# Fitting a nanobody to a PqqD family protein

This site on a PqqD family protein from Myxococcia poses a mixed chemical problem. Its strands display greasy side chains beside charged ones, so a binder has to cover hydrophobic surface while leaving each charge a partner or access to water.

Target sequence: MSTETSTQHYRVDPHARFRVMDDEGIFVLQDAGEVLVVNEVGAFIVEQLKAEHSLDEVITSITERYAVDAERARLDASSLVAELLRAGAITRS

Starting nanobody (VHH): QVQLQESGGGLVQAGGSLRLSCAASGSIAAVYVLTWYRQAPGKQREWVATMLTEELIRYASSVEGRFTLSRDNAKNTVYLQMNSLKPEDTAVYYCNLFTVDGDYWGQGTQVTVSS

Structure prediction before any mutation:
Amino acid sequence: MSTETSTQHYRVDPHARFRVMDDEGIFVLQDAGEVLVVNEVGAFIVEQLKAEHSLDEVITSITERYAVDAERARLDASSLVAELLRAGAITRS
Amino acid sequence: QVQLQESGGGLVQAGGSLRLSCAASGSIAAVYVLTWYRQAPGKQREWVATMLTEELIRYASSVEGRFTLSRDNAKNTVYLQMNSLKPEDTAVYYCNLFTVDGDYWGQGTQVTVSS
Repeated sequence: MSTETSTQHYRVDPHARFRVMDDEGIFVLQDAGEVLVVNEVGAFIVEQLKAEHSLDEVITSITERYAVDAERARLDASSLVAELLRAGAITRS
Repeated sequence: QVQLQESGGGLVQAGGSLRLSCAASGSIAAVYVLTWYRQAPGKQREWVATMLTEELIRYASSVEGRFTLSRDNAKNTVYLQMNSLKPEDTAVYYCNLFTVDGDYWGQGTQVTVSS
């Protein structure tokens, strides 16, 4: 948490694979032996991270696409990133 | 390497039923997501149903309530039970296996529903 910054970049973990299906995001996690599902906003966030956008850029994109302010977007994006890191779905790059 | 083989297609009258199988062979990852697609002549491939987990299954609205996915882990096979078939269900049905090792497709099986 304390090392998380708005300029940080992330990528799908090498031992995971990600696909969008019917607006949801699907991770297959090799190490955990699990499938992890994220909702439409979560899938959008992951696609932005895969496109090499920093967390700050992702937050901006959320406010432009959805009816939320930057403070809410930051909370939601940061919370999802933390969860995906814990699950082994993404890694810092 | 994984190979998928669809089977169970055929000709059936409207209102009838068919059960499609997608059998996987080779070195299959412990976790995977299996999806059925279909493609009618002259149309784009259409999503039909996805088994995300044994407890989490998604269906396209056009087939929900009529089609059911199930899995037999001992046979590495996923089934698509298709009931109350309509001429609009006529298509080649493909299974797709999404794993950490890759994205695998079968050759397809033809389903033809006559009026």

All structures and binding effects here come from computer prediction, not from experiments. Residues are numbered sequentially along each chain, with no antibody scheme. Each candidate makes replacements in the working design, the best nanobody so far.

## Gly102Asp

Gly102, in the binder's CDR3 loop, only grazes target Arg17. What does an acidic residue do here?

Prediction: Computed binding is essentially unchanged, and glycine stays. Asp102 forms a backbone hydrogen bond to Arg17, and binder Asp103 gains a salt bridge to it, without evident benefit.

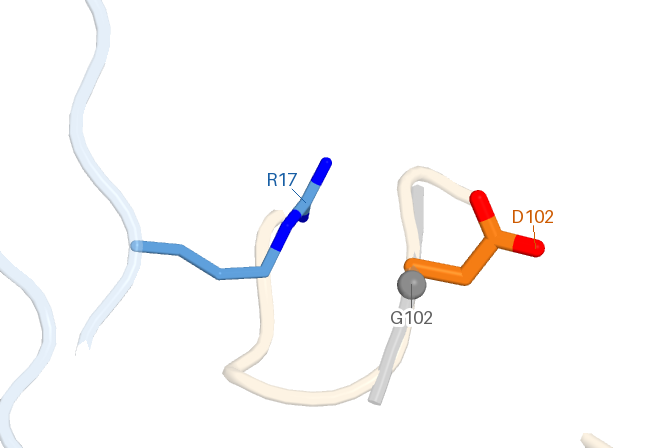
Gly102Asp beside target Arg17, with the old residue gray, the new orange and the target blue. In every panel, a dashed line is a polar contact in that particular model; the discussion ignores those that don't recur across predictions.

## Val33Tyr and Arg58Thr

Val33 in CDR1 rests against target Val35, while Arg58 in CDR2 forms a salt bridge with target Glu24. What if both change?

Prediction: The pair is strongly disfavored by the calculation and dropped. The binder cannot be placed reliably. Tyrosine's bulk, the missing positive charge or both could be responsible.

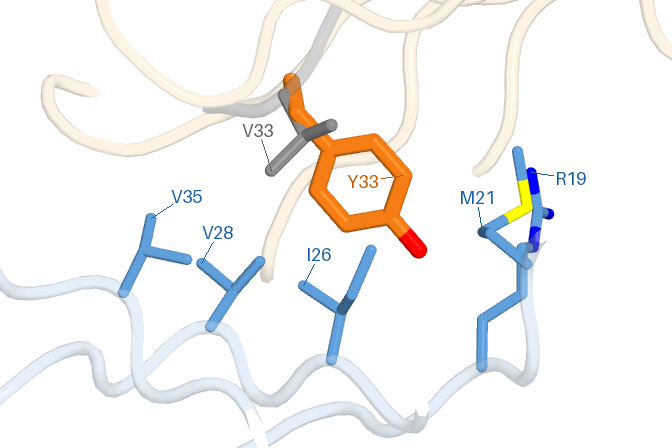
Val33Tyr with target Arg19, Met21, Ile26, Val28 and Val35.

## Thr99Ser

Thr99 in CDR3 makes a backbone hydrogen bond to target Arg17. Does removing its methyl group matter?

Prediction: The calculation is indifferent, so threonine remains. Serine only brushes target Arg17 and Val28, suggesting that neither the methyl nor that bond is essential here.

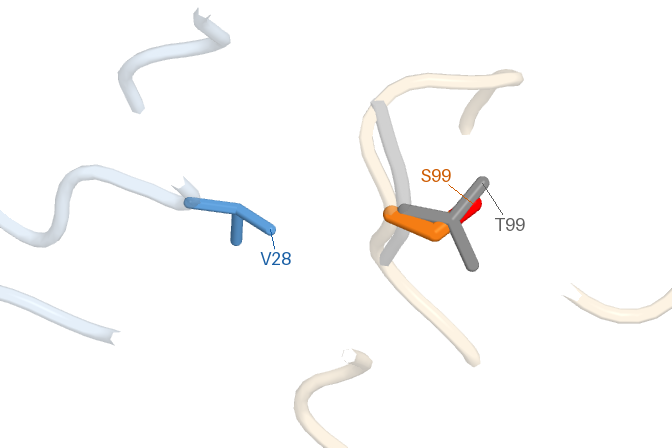
Thr99Ser near target Val28.

## Val31Ile and Phe98Trp

Val31 in CDR1 sits against target Val28, Gly33 and Glu34. Phe98 in CDR3 covers target Arg17, Phe18, Arg19 and Val28. What follows from enlarging both?

Prediction: This candidate is predicted to diminish binding and is set aside. Ile31 keeps valine's partners and Trp98 adds target Ile26, but binder Val33 leaves target Val35. Crowding is plausible, though neither replacement is tested alone.

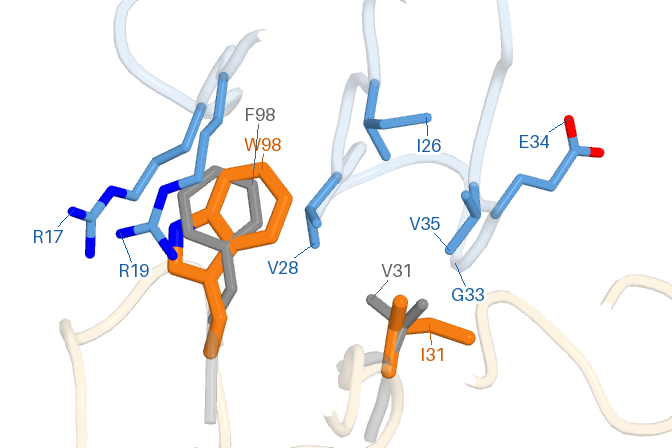
Val31Ile and Phe98Trp with target Arg17, Arg19, Ile26, Val28 and Gly33 through Val35.

## Ile57Phe and Phe98Trp

Ile57 in CDR2 has no lasting target contact, and Phe98 lies over target Arg17 through Arg19 and Val28. How does this pairing fare?

Prediction: It is favored by the calculation, and both replacements enter the working design. Trp98 reaches target Ile26, binder Val100 gains contact with Arg17, and binder Asn96 loses its hydrogen bond to Arg19. The broader ring probably covers the strands better, although Phe57, still without a steady partner, could contribute indirectly.

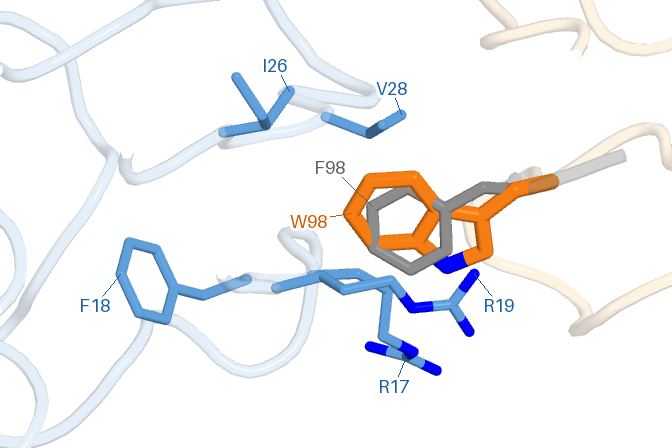
Phe98Trp with target Arg17, Phe18, Arg19, Ile26 and Val28.

## Val31Glu

Binder Val31 nestles against target Val28, Gly33 and Glu34. How does a charged side chain compare?

Prediction: Glutamate is expected to diminish binding sharply, so valine stays. Of those partners, only Gly33 remains. The longer side chain likely fits poorly, and Glu34 may also repel it.

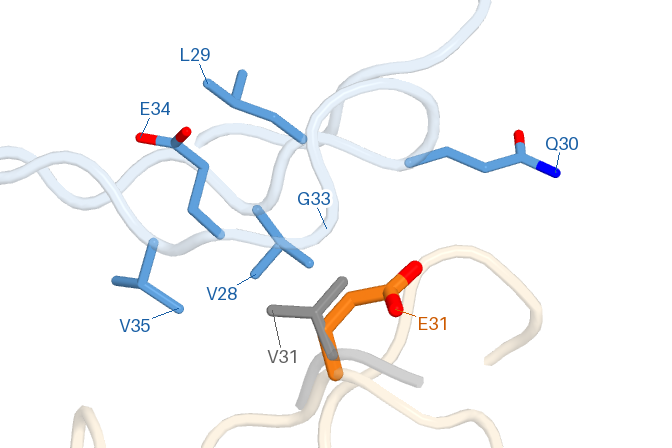
Val31Glu with target Val28, Gly33 and Glu34.

## Leu52Met

Leu52 in CDR2 leans on target Ile26. What does a longer, unbranched side chain do?

Prediction: The calculation strongly disfavors it, and leucine is retained. Methionine touches target Ile26 and Val37, while binder Val33 loses target Val35. Leucine's branched shape may matter more than reach.

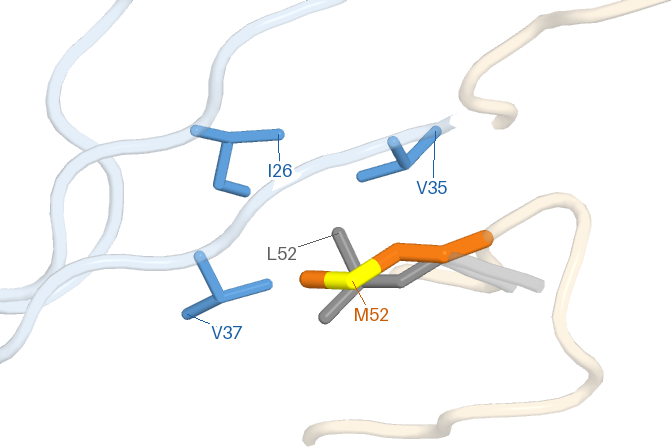
Leu52Met with target Ile26, Val35 and Val37.

## Val31Leu

Binder Val31 meets target Val28, Gly33 and Glu34. What if it grows but stays hydrophobic?

Prediction: Leucine is predicted to diminish binding greatly and is discarded. It adds target Val35, and binder Trp98 gains target Met21, but binder Val33 and Val100 lose their packing against Val35 and target Arg17, respectively. The extra bulk seems to displace neighboring contacts.

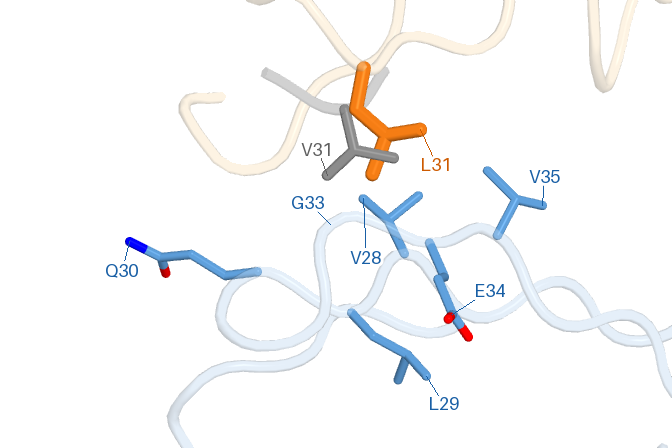
Val31Leu with target Val28, Gly33, Glu34 and Val35.

## Thr53Val

Thr53 in CDR2 just skims target Val35. What comes of exchanging its hydroxyl for a methyl?

Prediction: This candidate is heavily disfavored by the calculation, so threonine stays. Val53 settles against Val35 as binder Val33 loses it. That exchange hardly explains so large an effect.

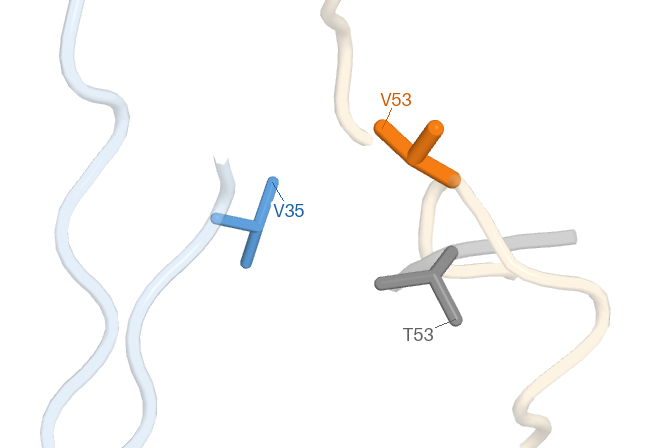
Thr53Val beside target Val35.

## Gly102Asp in a new background

With Phe57 and Trp98 in place, binder Gly102 has no consistent target contact. How does aspartate fare now?

Prediction: It is predicted to boost binding and joins the working design. Asp102 and binder Thr99 gain backbone hydrogen bonds to target Arg17, while binder Val100 loses its own and reaches target His15. Binder Leu52 takes over from Val33 against target Val35, and Trp98 releases target Phe18.

An acid plausibly suits the nearby arginine, but its value evidently depends on the surrounding sequence, since the same replacement is neutral in the starting design.

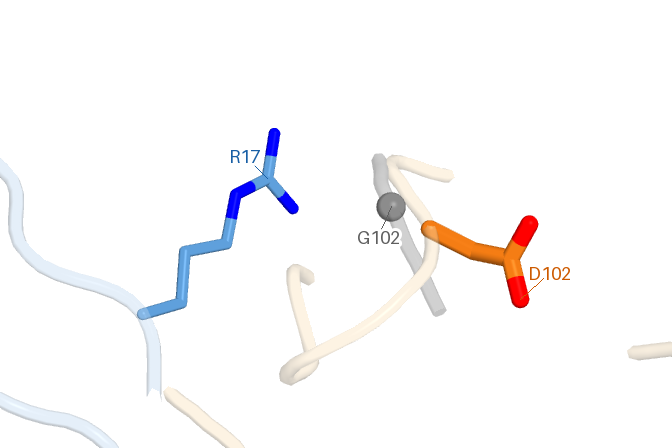
Gly102Asp with target Arg17.

## Leu56Arg

Leu56 in CDR2 makes only glancing contact with target Val37. What does arginine change?

Prediction: Modelled binding holds about level, and leucine stays. Arg56 hydrogen-bonds to the backbone of target Val35, which binder Val33 touches again. A peripheral bond may gain little over bonding to water.

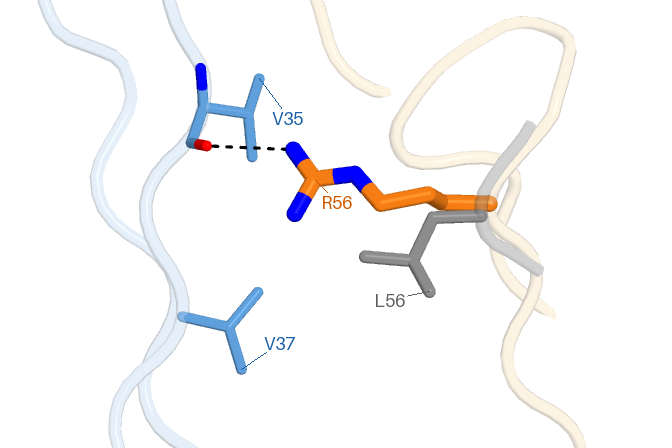
Leu56Arg with target Val35 and Val37.

## Asp101Pro and Asp102His

In CDR3, Asp101 lightly touches target Arg17 and Gln30, and Asp102 has a backbone hydrogen bond to Arg17. What happens without these acids?

Prediction: The calculation disfavors the pair, and both aspartates remain. Pro101 grazes Arg17 and His102 keeps the bond. Binder Val33 and Val100 gain packing, while binder Thr35 and Leu52 lose target Met21 and Val35, respectively. Lost negative charge or a stiffer loop could be the cause.

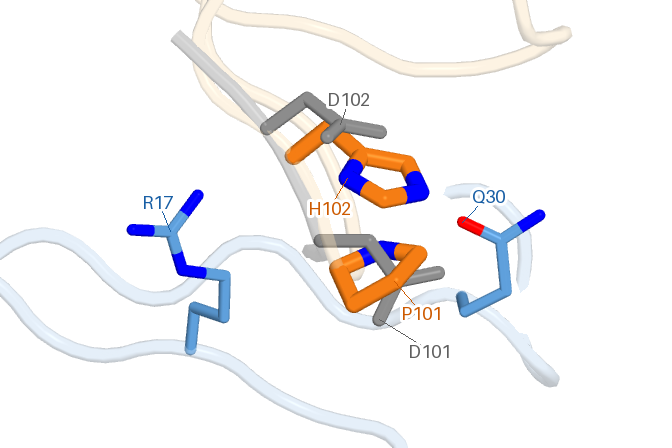
Asp101Pro and Asp102His with target Arg17 and Gln30.

## Thr99Leu

Binder Thr99 holds target Arg17 through a backbone hydrogen bond. How does a larger, nonpolar residue behave?

Prediction: Leucine is expected to diminish binding severely and is not kept. The bond survives, but binder Leu52 loses target Val35 and binder Val100 loses target His15. Given serine's earlier neutrality, the loop may need a small polar residue here.

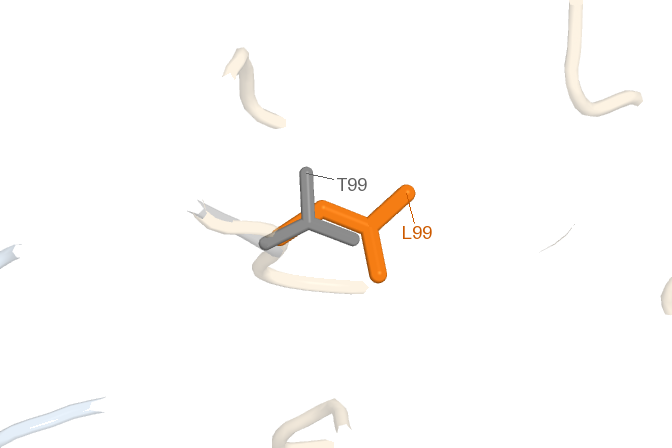
Close-up of Thr99Leu.

## Thr35Asn

Binder Thr35, in CDR1, lies against target Met21. What does a more polar amide do?

Prediction: Asparagine is favored by the calculation and carried forward. It scarcely reaches Met21, so the contacts do not explain the gain.

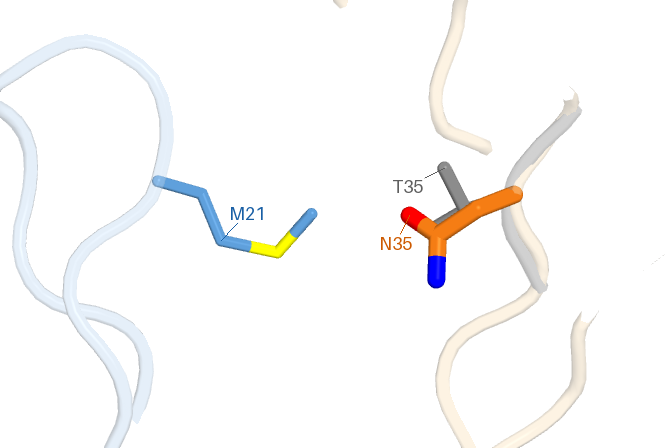
Thr35Asn beside target Met21.

## Trp98Asp

Binder Trp98 spans target Arg17, Arg19, Met21, Ile26 and Val28. How does an acid compare beside these arginines?

Prediction: Aspartate is predicted to diminish binding drastically, and tryptophan stays. No dependable bound arrangement emerges. Charge apparently cannot substitute for a broad ring covering hydrophobic surface.

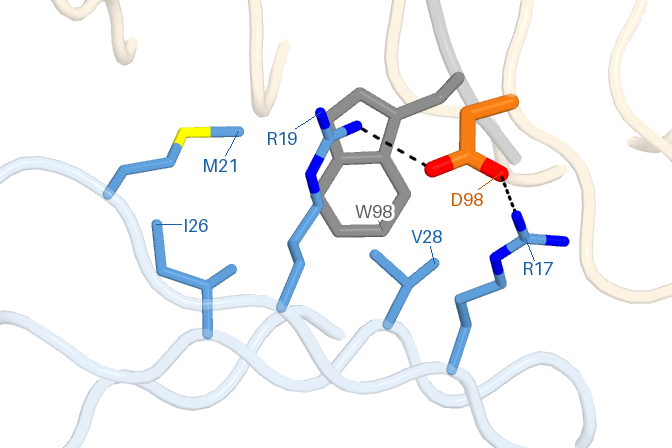
Trp98Asp with target Arg17, Arg19, Met21, Ile26 and Val28.

## Val31Phe

Binder Val31 still contacts target Val28, Gly33 and Glu34. What about an aromatic ring?

Prediction: The calculation disfavors it by a wide margin, leaving valine in place. Phe31 keeps those partners and adds target Val35. Every substitute tried here is larger than valine, which suggests limited room.

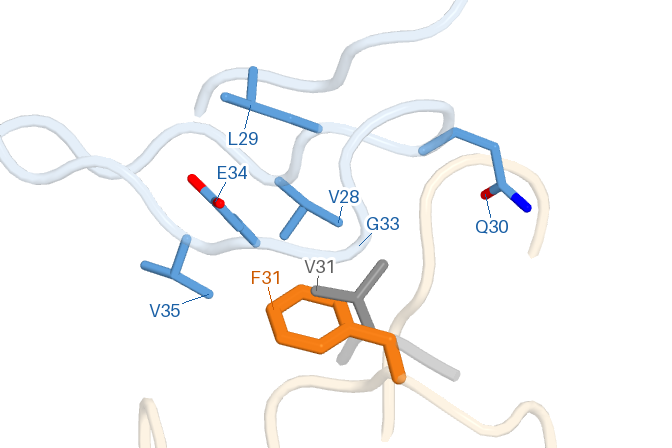
Val31Phe with target Val28, Gly33, Glu34 and Val35.

## Tyr32Phe

Tyr32 in CDR1 hardly meets target Val35. Does its hydroxyl matter?

Prediction: Computed binding is about the same, and tyrosine is kept. Phenylalanine's contact is equally faint, so the hydroxyl probably contributes little.

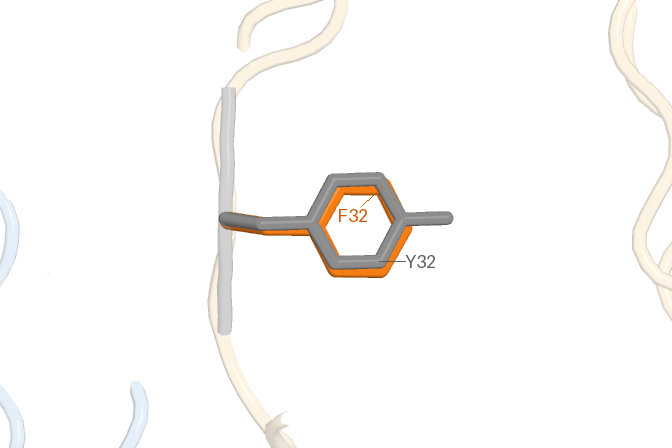
Close-up of Tyr32Phe.

## Val100Gln

Val100 in CDR3 tucks against target His15, Ala16, Val28 and Gln30. What does a longer, polar side chain bring?

Prediction: Glutamine is predicted to diminish binding and is left out. It adds a hydrogen bond to the backbone of Gln30 but loses Val28. The bond apparently fails to repay the lost hydrophobic contact.

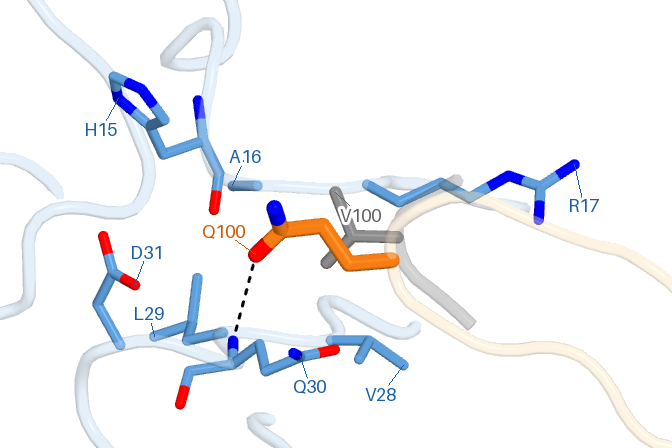
Val100Gln with target His15, Ala16, Val28 and Gln30.

## The resulting design

The best design carries Thr35Asn, Ile57Phe, Phe98Trp and Gly102Asp. The calculation strongly favors it over the start and models its interface with confidence.

Final sequence: QVQLQESGGGLVQAGGSLRLSCAASGSIAAVYVLNWYRQAPGKQREWVATMLTEELFRYASSVEGRFTLSRDNAKNTVYLQMNSLKPEDTAVYYCNLWTVDDDYWGQGTQVTVSS

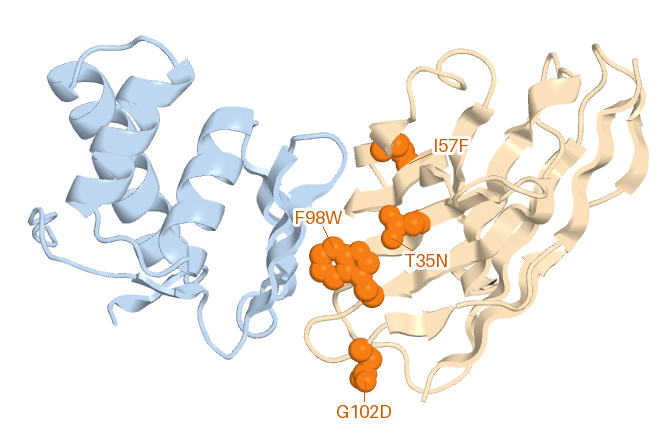
The final complex, with the target pale blue, the binder pale orange and changed side chains as orange spheres.

## What this target wants

The predictions favor a broad aromatic at binder position 98, where tryptophan covers target Arg17, Arg19, Met21, Ile26 and Val28. Around it they favor branched hydrophobic residues of particular sizes: the binder's Val31, Leu52 and Val100.

Polar partners complete the modelled interface. Binder Asp103 pairs with target Arg17 and Arg19, binder Arg58 pairs with target Glu24, and framework Trp47 rests against target Asp22. The binder's Thr99 and Asp102 hold Arg17 through backbone hydrogen bonds, with a small polar residue preferred at 99. Asparagine is favored at binder position 35, for unclear reasons.

The predictions argue against enlarging or charging binder Val31, and against methionine at 52, valine at 53, aspartate at 98, leucine at 99 and glutamine at 100. Several of these add a contact yet fare worse, so preserving the existing fit appears to matter more than reaching another target residue.